User: The target is the Regulator of ribonuclease activity B domain-containing protein from Bacillota.

Target sequence: MRPETEAERAARHAATIQAFRALVDPAHPPREPFVLEQHFYAAEGGDVDGLAAALEERGFKVESLVYDPDNADRAWRLVAVRLELLEERRLLAVSDELDALARRFDAMYDGWLTHVPD

Starting binder: NRPGKERLRYVAVGRVPTPAGVDRLPARFRARVAPIDPEAADASDRLIRLAAQTTELVVDPEHEVEATRFGGWLVISVVVEED

A model of the two together, with the target as the first chain:
């Protein structure tokens, strides 16, 4: 898997910052952690077992690893969860780590999902 | 407006064309496209198509999916009521 370009990284960072601002008033950040779902996909040849092991080594719980043979480009979907403090610098660092990790295993980091009280 | 309902904000970040987290939204939610600038209009159309891929999605003007695109990435936000 090729490395991420600077333009691609900037877009991923901007998306994460926008999402963070939708979740958190930075003047009053929550003190408790929230469960963040991290999403990945891979084609048939991706090393999803290696990615899952690497995620578990880093404290994630792999919630699902689903195979869809009818979608060759995204045949595998992996969801991993971990409690995270909702802090901007933290979320950006985790995003960088997971994007790079996924590429090492011929997979793609596909972002994250969480929810908060509105 | 309903007594006893919890309002939750779901936020998802994912790659265009399909944020992987969107299919993990509650199966019964309502969505509409929030007003956006013209340069993000195609992102909103894709989010509506993604939301419509579940058999239980209903588009309703009382609820909205807000979408913002940054290159190959989408951010979506939706408020839902939980029982």
């Amino acid at each position: 898997m090729r490395p991420e370009t600077e333009a691609e990284r900037a877009a991923r960072h901007a998306a994460t910052i926008q999402a963070f601002r939708a979740l958190v008033d930075p003047a009053h950040p929550p003190r408790e952690p929230f469960v963040l779902e991290q999403h990945f996909y891979a084609a048939e040849g991706g090393d999803v077992d290696g990615l899952a092991a690497a995620l578990e080594e880093r404290g994630f719980k792999v919630e699902s690893l689903v195979y869809d043979p009818d979608n060759a480009d995204r045949a595998w979907r992996l969801v991993a969860v971990r409690l995270e403090l909702l802090e901007e610098r933290r979320l950006l660092a985790v995003s960088d780590e997971l994007d790079a990790l996924a590429r090492r295993f011929d997979a793609m980091y596909d972002g994250w999902l969480t929810h908060v009280p509105d | 407006n309903r007594p006893g309902k919890e309002r939750l904000r779901y936020v998802a970040v994912g790659r265009v064309p399909t944020p992987a987290g969107v299919d993990r939204l509650p199966a019964r939610f309502r969505a509409r496209v929030a007003p956006i600038d013209p340069e993000a209009a195609d992102a909103s159309d894709r989010l509506i198509r993604l939301a419509a891929q579940t058999t239980e999605l209903v588009v309703d003007p009382e609820h909205e999916v807000e979408a913002t695109r940054f290159g190959g990435w989408l951010v979506i936000s939706v408020v839902v009521e939980e029982d």

Expert: Every structure and outcome here reflects a computed prediction of the interface rather than a laboratory measurement.

User: What do the binder substitutions Ala20Gly and Phe70Tyr do?

Expert: Predicted affinity is about the same. Loop position 20 loses its contacts with the target's His39 and Asp110. In strand 3, Tyr70 covers the target's Ala11, Ala14, Ala15 and Gln18 as phenylalanine does, adding a hydrogen bond to Gln18. Loss and gain may cancel. The starting binder remains the parent sequence.

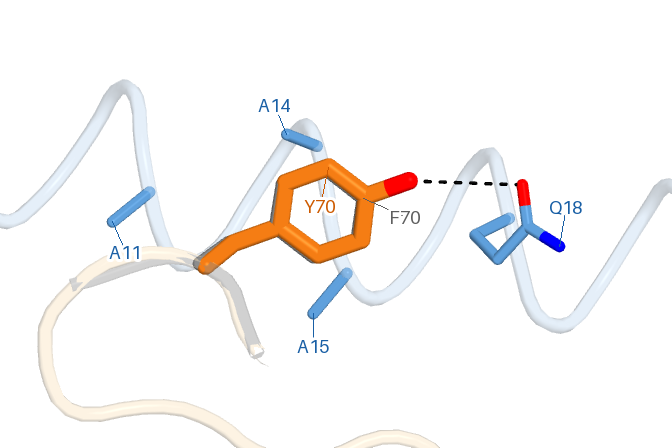
Phe70Tyr beside target Ala11, Ala14, Ala15 and Gln18, with the old side chain gray, the new one orange and target residues blue. These views use one predicted model apiece and draw its polar contacts as dashes; the discussion ignores those that don't recur across predictions.

User: What about Arg9Met with Arg15Lys?

Expert: Predicted affinity falls sharply. In strand 1, Met9 still touches target Asp118 but loses the salt bridge to it and the backbone hydrogen bond with Val116. Lys15 keeps none of arginine's contacts, including those with target Tyr41, Asp99 and Tyr109, and the binder shifts. Loosening both ends of the strand together may be the cause.

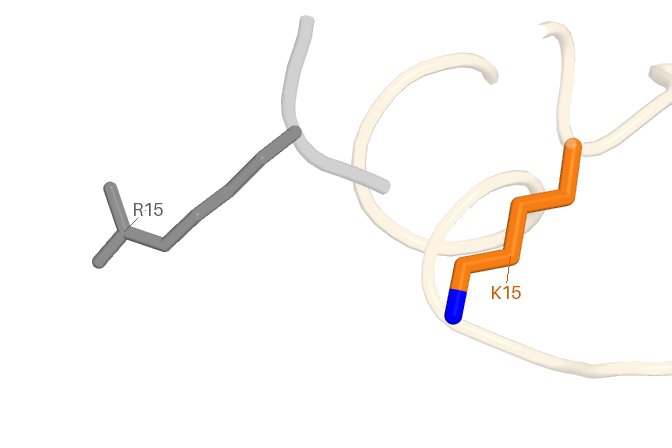
Arg15Lys, with the parent binder overlaid on the candidate's pose.

User: And Tyr10Asp with Val75Arg?

Expert: Predicted affinity is far lower, and the candidate cannot be placed reliably. In the parent sequence, Tyr10 rests against target His115, while Val75, in strand 4, meets Ala15, Gln18 and Ala19 on a target helix. A long, charged arginine probably fits that alanine-rich surface poorly, though the aspartate may contribute.

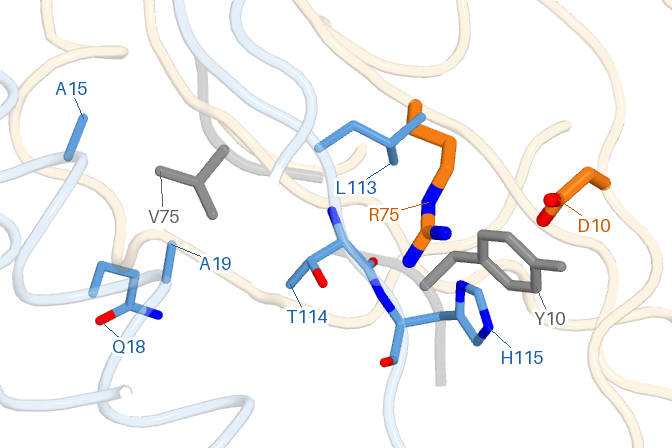
Val75Arg and Tyr10Asp overlaid on the parent pose, near target Ala15, Gln18, Ala19 and His115.

User: How do Ser44Ala and Thr68Ile fare?

Expert: Predicted affinity rises substantially, making this the new parent sequence. In strand 3, Thr68 only grazes target Gln18, whereas the larger, nonpolar isoleucine settles against it. Position 44, in helix 2, has no lasting target contact either way, though alanine generally favors helices. The binder's Arg28 also gains contact with target His39, plus a salt bridge to Asp110 and a hydrogen bond to its backbone. Either substitution could be responsible.

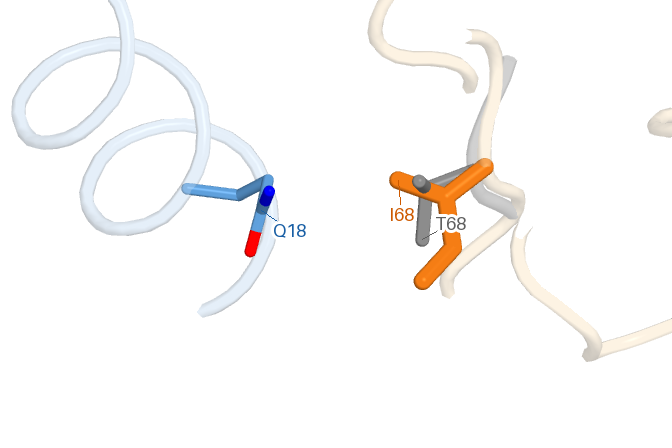
Thr68Ile beside target Gln18.

User: What happens with Ala12Gln and Phe70Leu?

Expert: Predicted affinity falls steeply, with no dependable binding arrangement. The parent's Ala12, in strand 1, touches target Leu113, and its Phe70 spreads across the helix alanines. Leucine may cover them less well than a flat ring, but its effect cannot be separated from glutamine's.

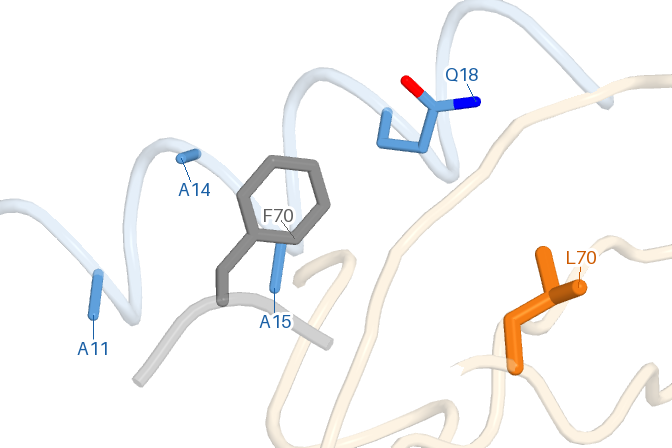
Phe70Leu overlaid on the parent pose, near target Ala11, Ala14, Ala15 and Gln18.

User: And Tyr10Ala with Arg28Leu?

Expert: Predicted affinity holds roughly level, so the parent sequence stays. Ala10 only brushes target His115, where tyrosine makes fuller contact. In helix 1, Leu28 still meets target His39 but gives up both bonds to Asp110. Neither the tyrosine ring nor that salt bridge appears essential.

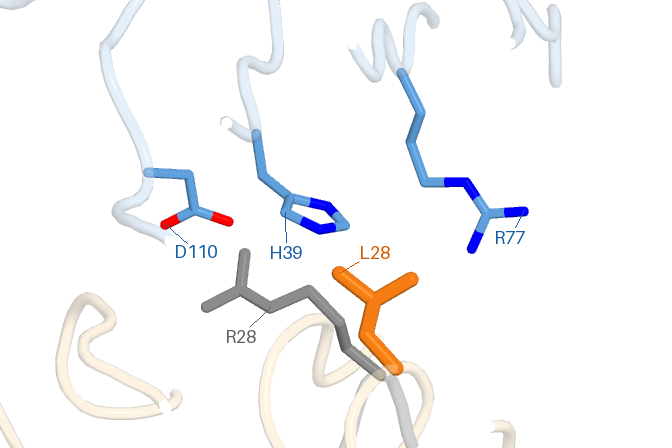
Arg28Leu beside target His39, Arg77 and Asp110.

User: What do Arg7Lys and Val75Tyr do?

Expert: This candidate has much lower predicted affinity, and its placement is uncertain. The parent's Arg7, in strand 1, holds target Asp118 through a salt bridge and a backbone hydrogen bond. Lysine preserves the charge, so crowding of the target helix by Tyr75 seems the likelier problem, though that is unproven.

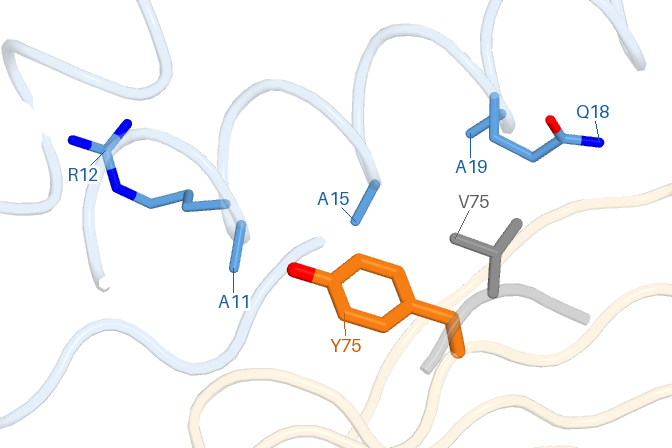
Val75Tyr overlaid on the parent pose, near target Ala15, Gln18 and Ala19.

User: How about Ala12Asp and Phe70Met?

Expert: There is a large fall in predicted affinity, and no trustworthy pose emerges. Aspartate would bring a charge beside the target's nonpolar Leu113, while flexible methionine replaces the ring lying on the helix. Either could plausibly hurt.

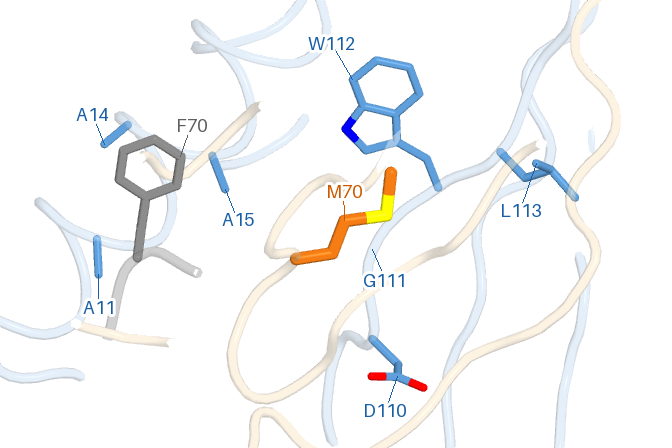
Phe70Met overlaid on the parent pose, with target Ala11, Ala14, Ala15 and Trp112.

User: And Phe70Leu with Trp73Gln?

Expert: Predicted affinity is far lower, and the binding geometry is unresolved. The parent's Trp73, in strand 4, spans Ala11, Arg12 and Ala15 on the target helix and Tyr109, Asp110 and Gly111 on a target strand. Removing both aromatic rings probably strips away too much packing surface.

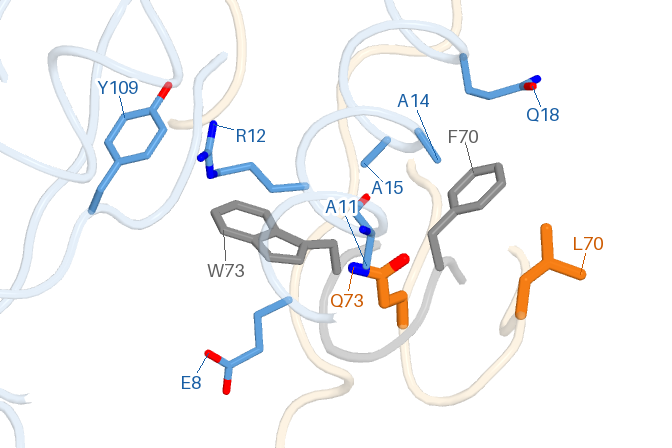
Trp73Gln and Phe70Leu overlaid on the parent pose, near target Ala11, Arg12, Ala15 and Tyr109.

User: What comes of Arg7Gln and Val11His?

Expert: Predicted affinity falls heavily, leaving no reliable placement. Neutral glutamine cannot form a salt bridge with target Asp118. The parent's Val11 pairs its backbone with target Thr114 and tucks against Ala19 and Leu23, a nonpolar patch that may not suit a larger, polar histidine.

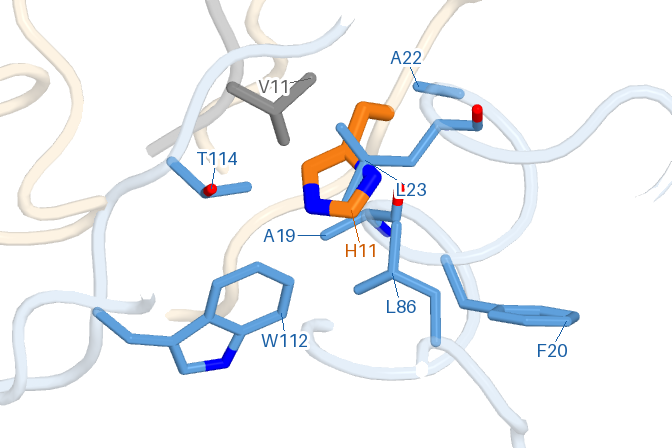
Val11His overlaid on the parent pose, near target Ala19, Leu23 and Thr114.

User: What about Leu50Ala and Gln53Glu?

Expert: Predicted affinity is higher, and this candidate becomes the parent sequence. Both positions lie in helix 2, without stable target contact before or after. Elsewhere, the binder's Arg9 gains packing against target Asp118 and its Val22 against Asn71, while its Phe29 eases off Leu113. The effect seems indirect, and the contacts do not clearly explain it.

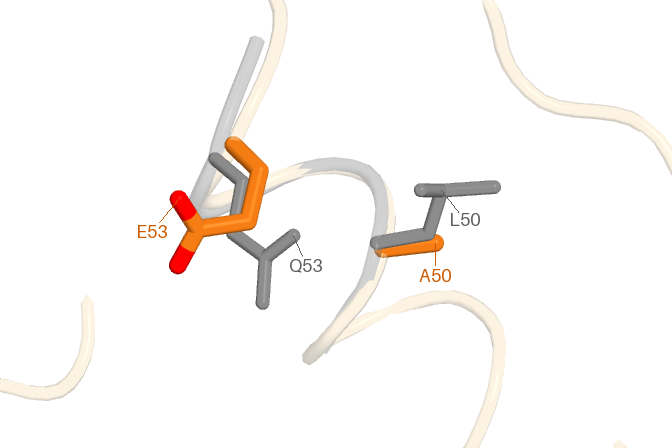
A close view of Leu50Ala and Gln53Glu.

User: And Thr55Asp with Val78Ala?

Expert: Predicted affinity barely moves, so neither is kept. Position 55, in a loop, and position 78, in strand 4, make no persistent target contact in either form.

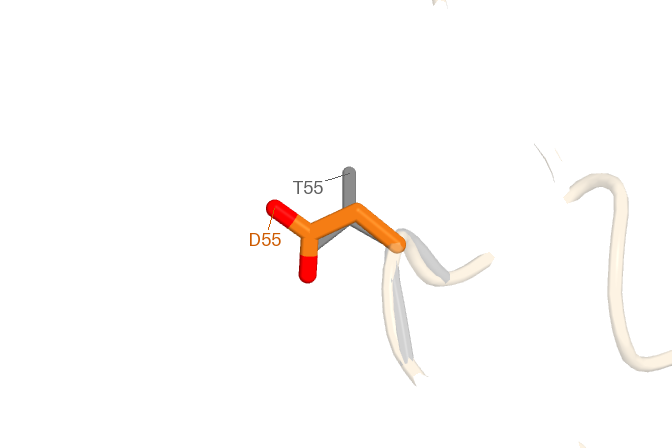
A close view of Thr55Asp.

User: How do Tyr10Phe and Ala12Tyr fare?

Expert: Predicted affinity is essentially unchanged, and the parent sequence stands. Phe10 keeps the contact with target His115, and Tyr12 the one with Leu113. Position 12 evidently has room, so size alone is unlikely to explain the earlier results with glutamine and aspartate.

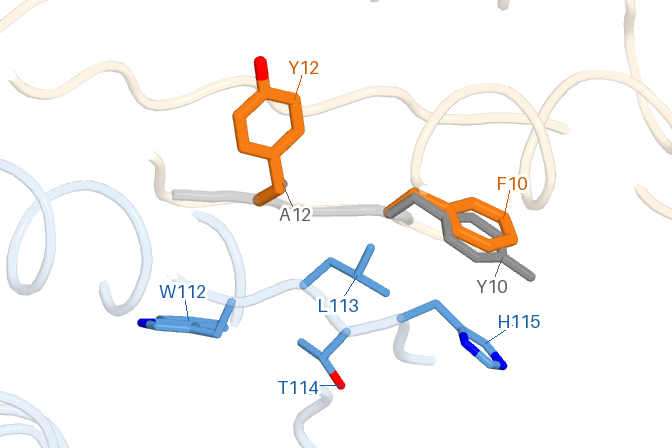
Tyr10Phe and Ala12Tyr beside target Leu113 and His115.

User: What do Arg15Lys and Phe29Val do?

Expert: They leave predicted affinity about level and are not carried forward. Lys15 only skims target Tyr41 and Tyr109, losing the salt bridge to Asp99 but also a close approach to the like-charged Arg103, which may compensate. Position 29, in helix 1, grazes target Leu113 either way. The earlier fall with Arg15Lys therefore probably involves Arg9Met, alone or in combination, although the parent sequence differs.

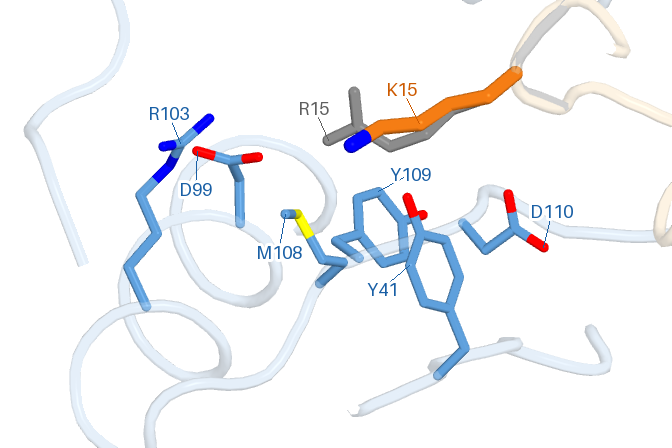
Arg15Lys beside target Tyr41, Asp99, Arg103 and Tyr109.

User: And Val11Asn with Arg24His?

Expert: Predicted affinity is much lower, with no convincing pose. Asparagine would put a polar amide against target Ala19 and Leu23. Histidine replaces a helix 1 arginine that lies against target Arg77 and hydrogen-bonds to the backbone of Arg74. Losing valine's nonpolar fit is a plausible cause, though it is not isolated here.

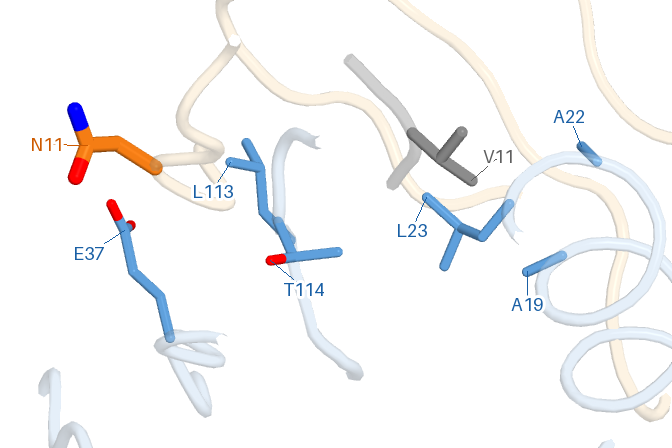
Val11Asn overlaid on the parent pose, near target Ala19, Leu23 and Thr114.

User: What happens with Val22Trp and Arg24Tyr?

Expert: Predicted affinity stays similar, so the parent sequence is retained. In a loop, Trp22 trades valine's packing against target Asn71 for glancing contacts. Tyr24 loses the hydrogen bond to target Arg74 and the packing against Arg77, along with any repulsion from the latter. Arg24 thus looks replaceable, which points toward Val11Asn in the previous candidate.

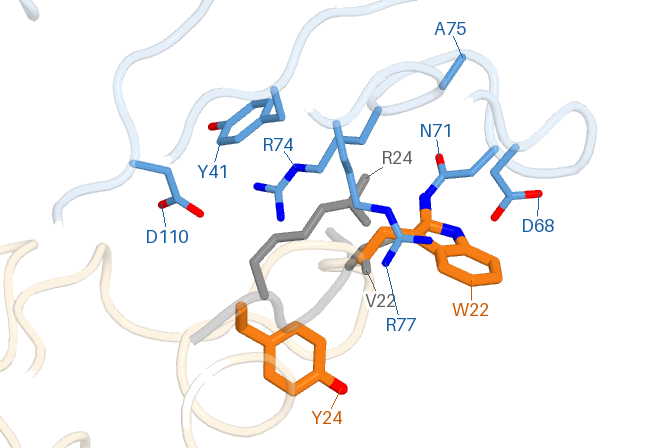
Arg24Tyr and Val22Trp beside target Asn71, Arg74 and Arg77.

User: Which design is best overall?

Expert: It is the candidate carrying Ser44Ala, Leu50Ala, Gln53Glu and Thr68Ile, with a confidently modelled interface and far higher predicted affinity than the starting binder.

Its sequence: NRPGKERLRYVAVGRVPTPAGVDRLPARFRARVAPIDPEAADAADRLIRAAAETTELVVDPEHEVEAIRFGGWLVISVVVEED

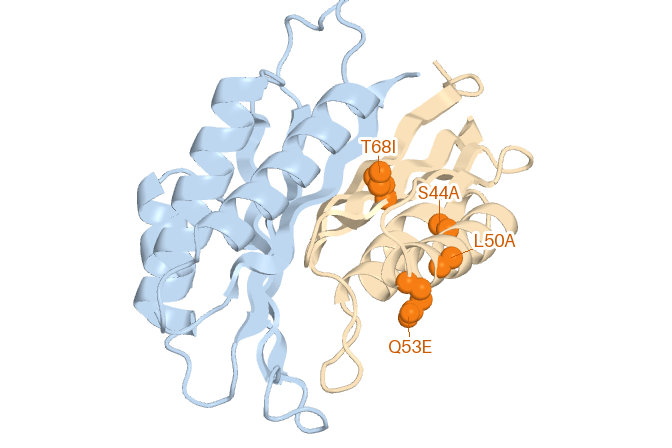
The whole final complex, with the target pale blue, the binder pale orange and side chains that differ from the start as orange spheres.

User: What does this target want from a binder?

Expert: The predictions favor a binder strand whose positions 7, 9, 11 and 13 pair backbones with the target's Asp118, Val116, Thr114 and Trp112. They favor arginines at 7 and 9 beside Asp118, and a compact nonpolar residue at 11. Against the target's alanine-rich helix, they favor aromatic rings at binder positions 70 and 73, a small nonpolar side chain at 75 and possibly isoleucine at 68. Helix 2 may matter indirectly, while positions 10, 12, 15, 22, 24 and 28 tolerate some change.

They disfavor polar residues at 11, bulk or charge at 75, and loss of the rings at 70 and 73. Because all substitutions come in pairs, each single-position preference remains an inference.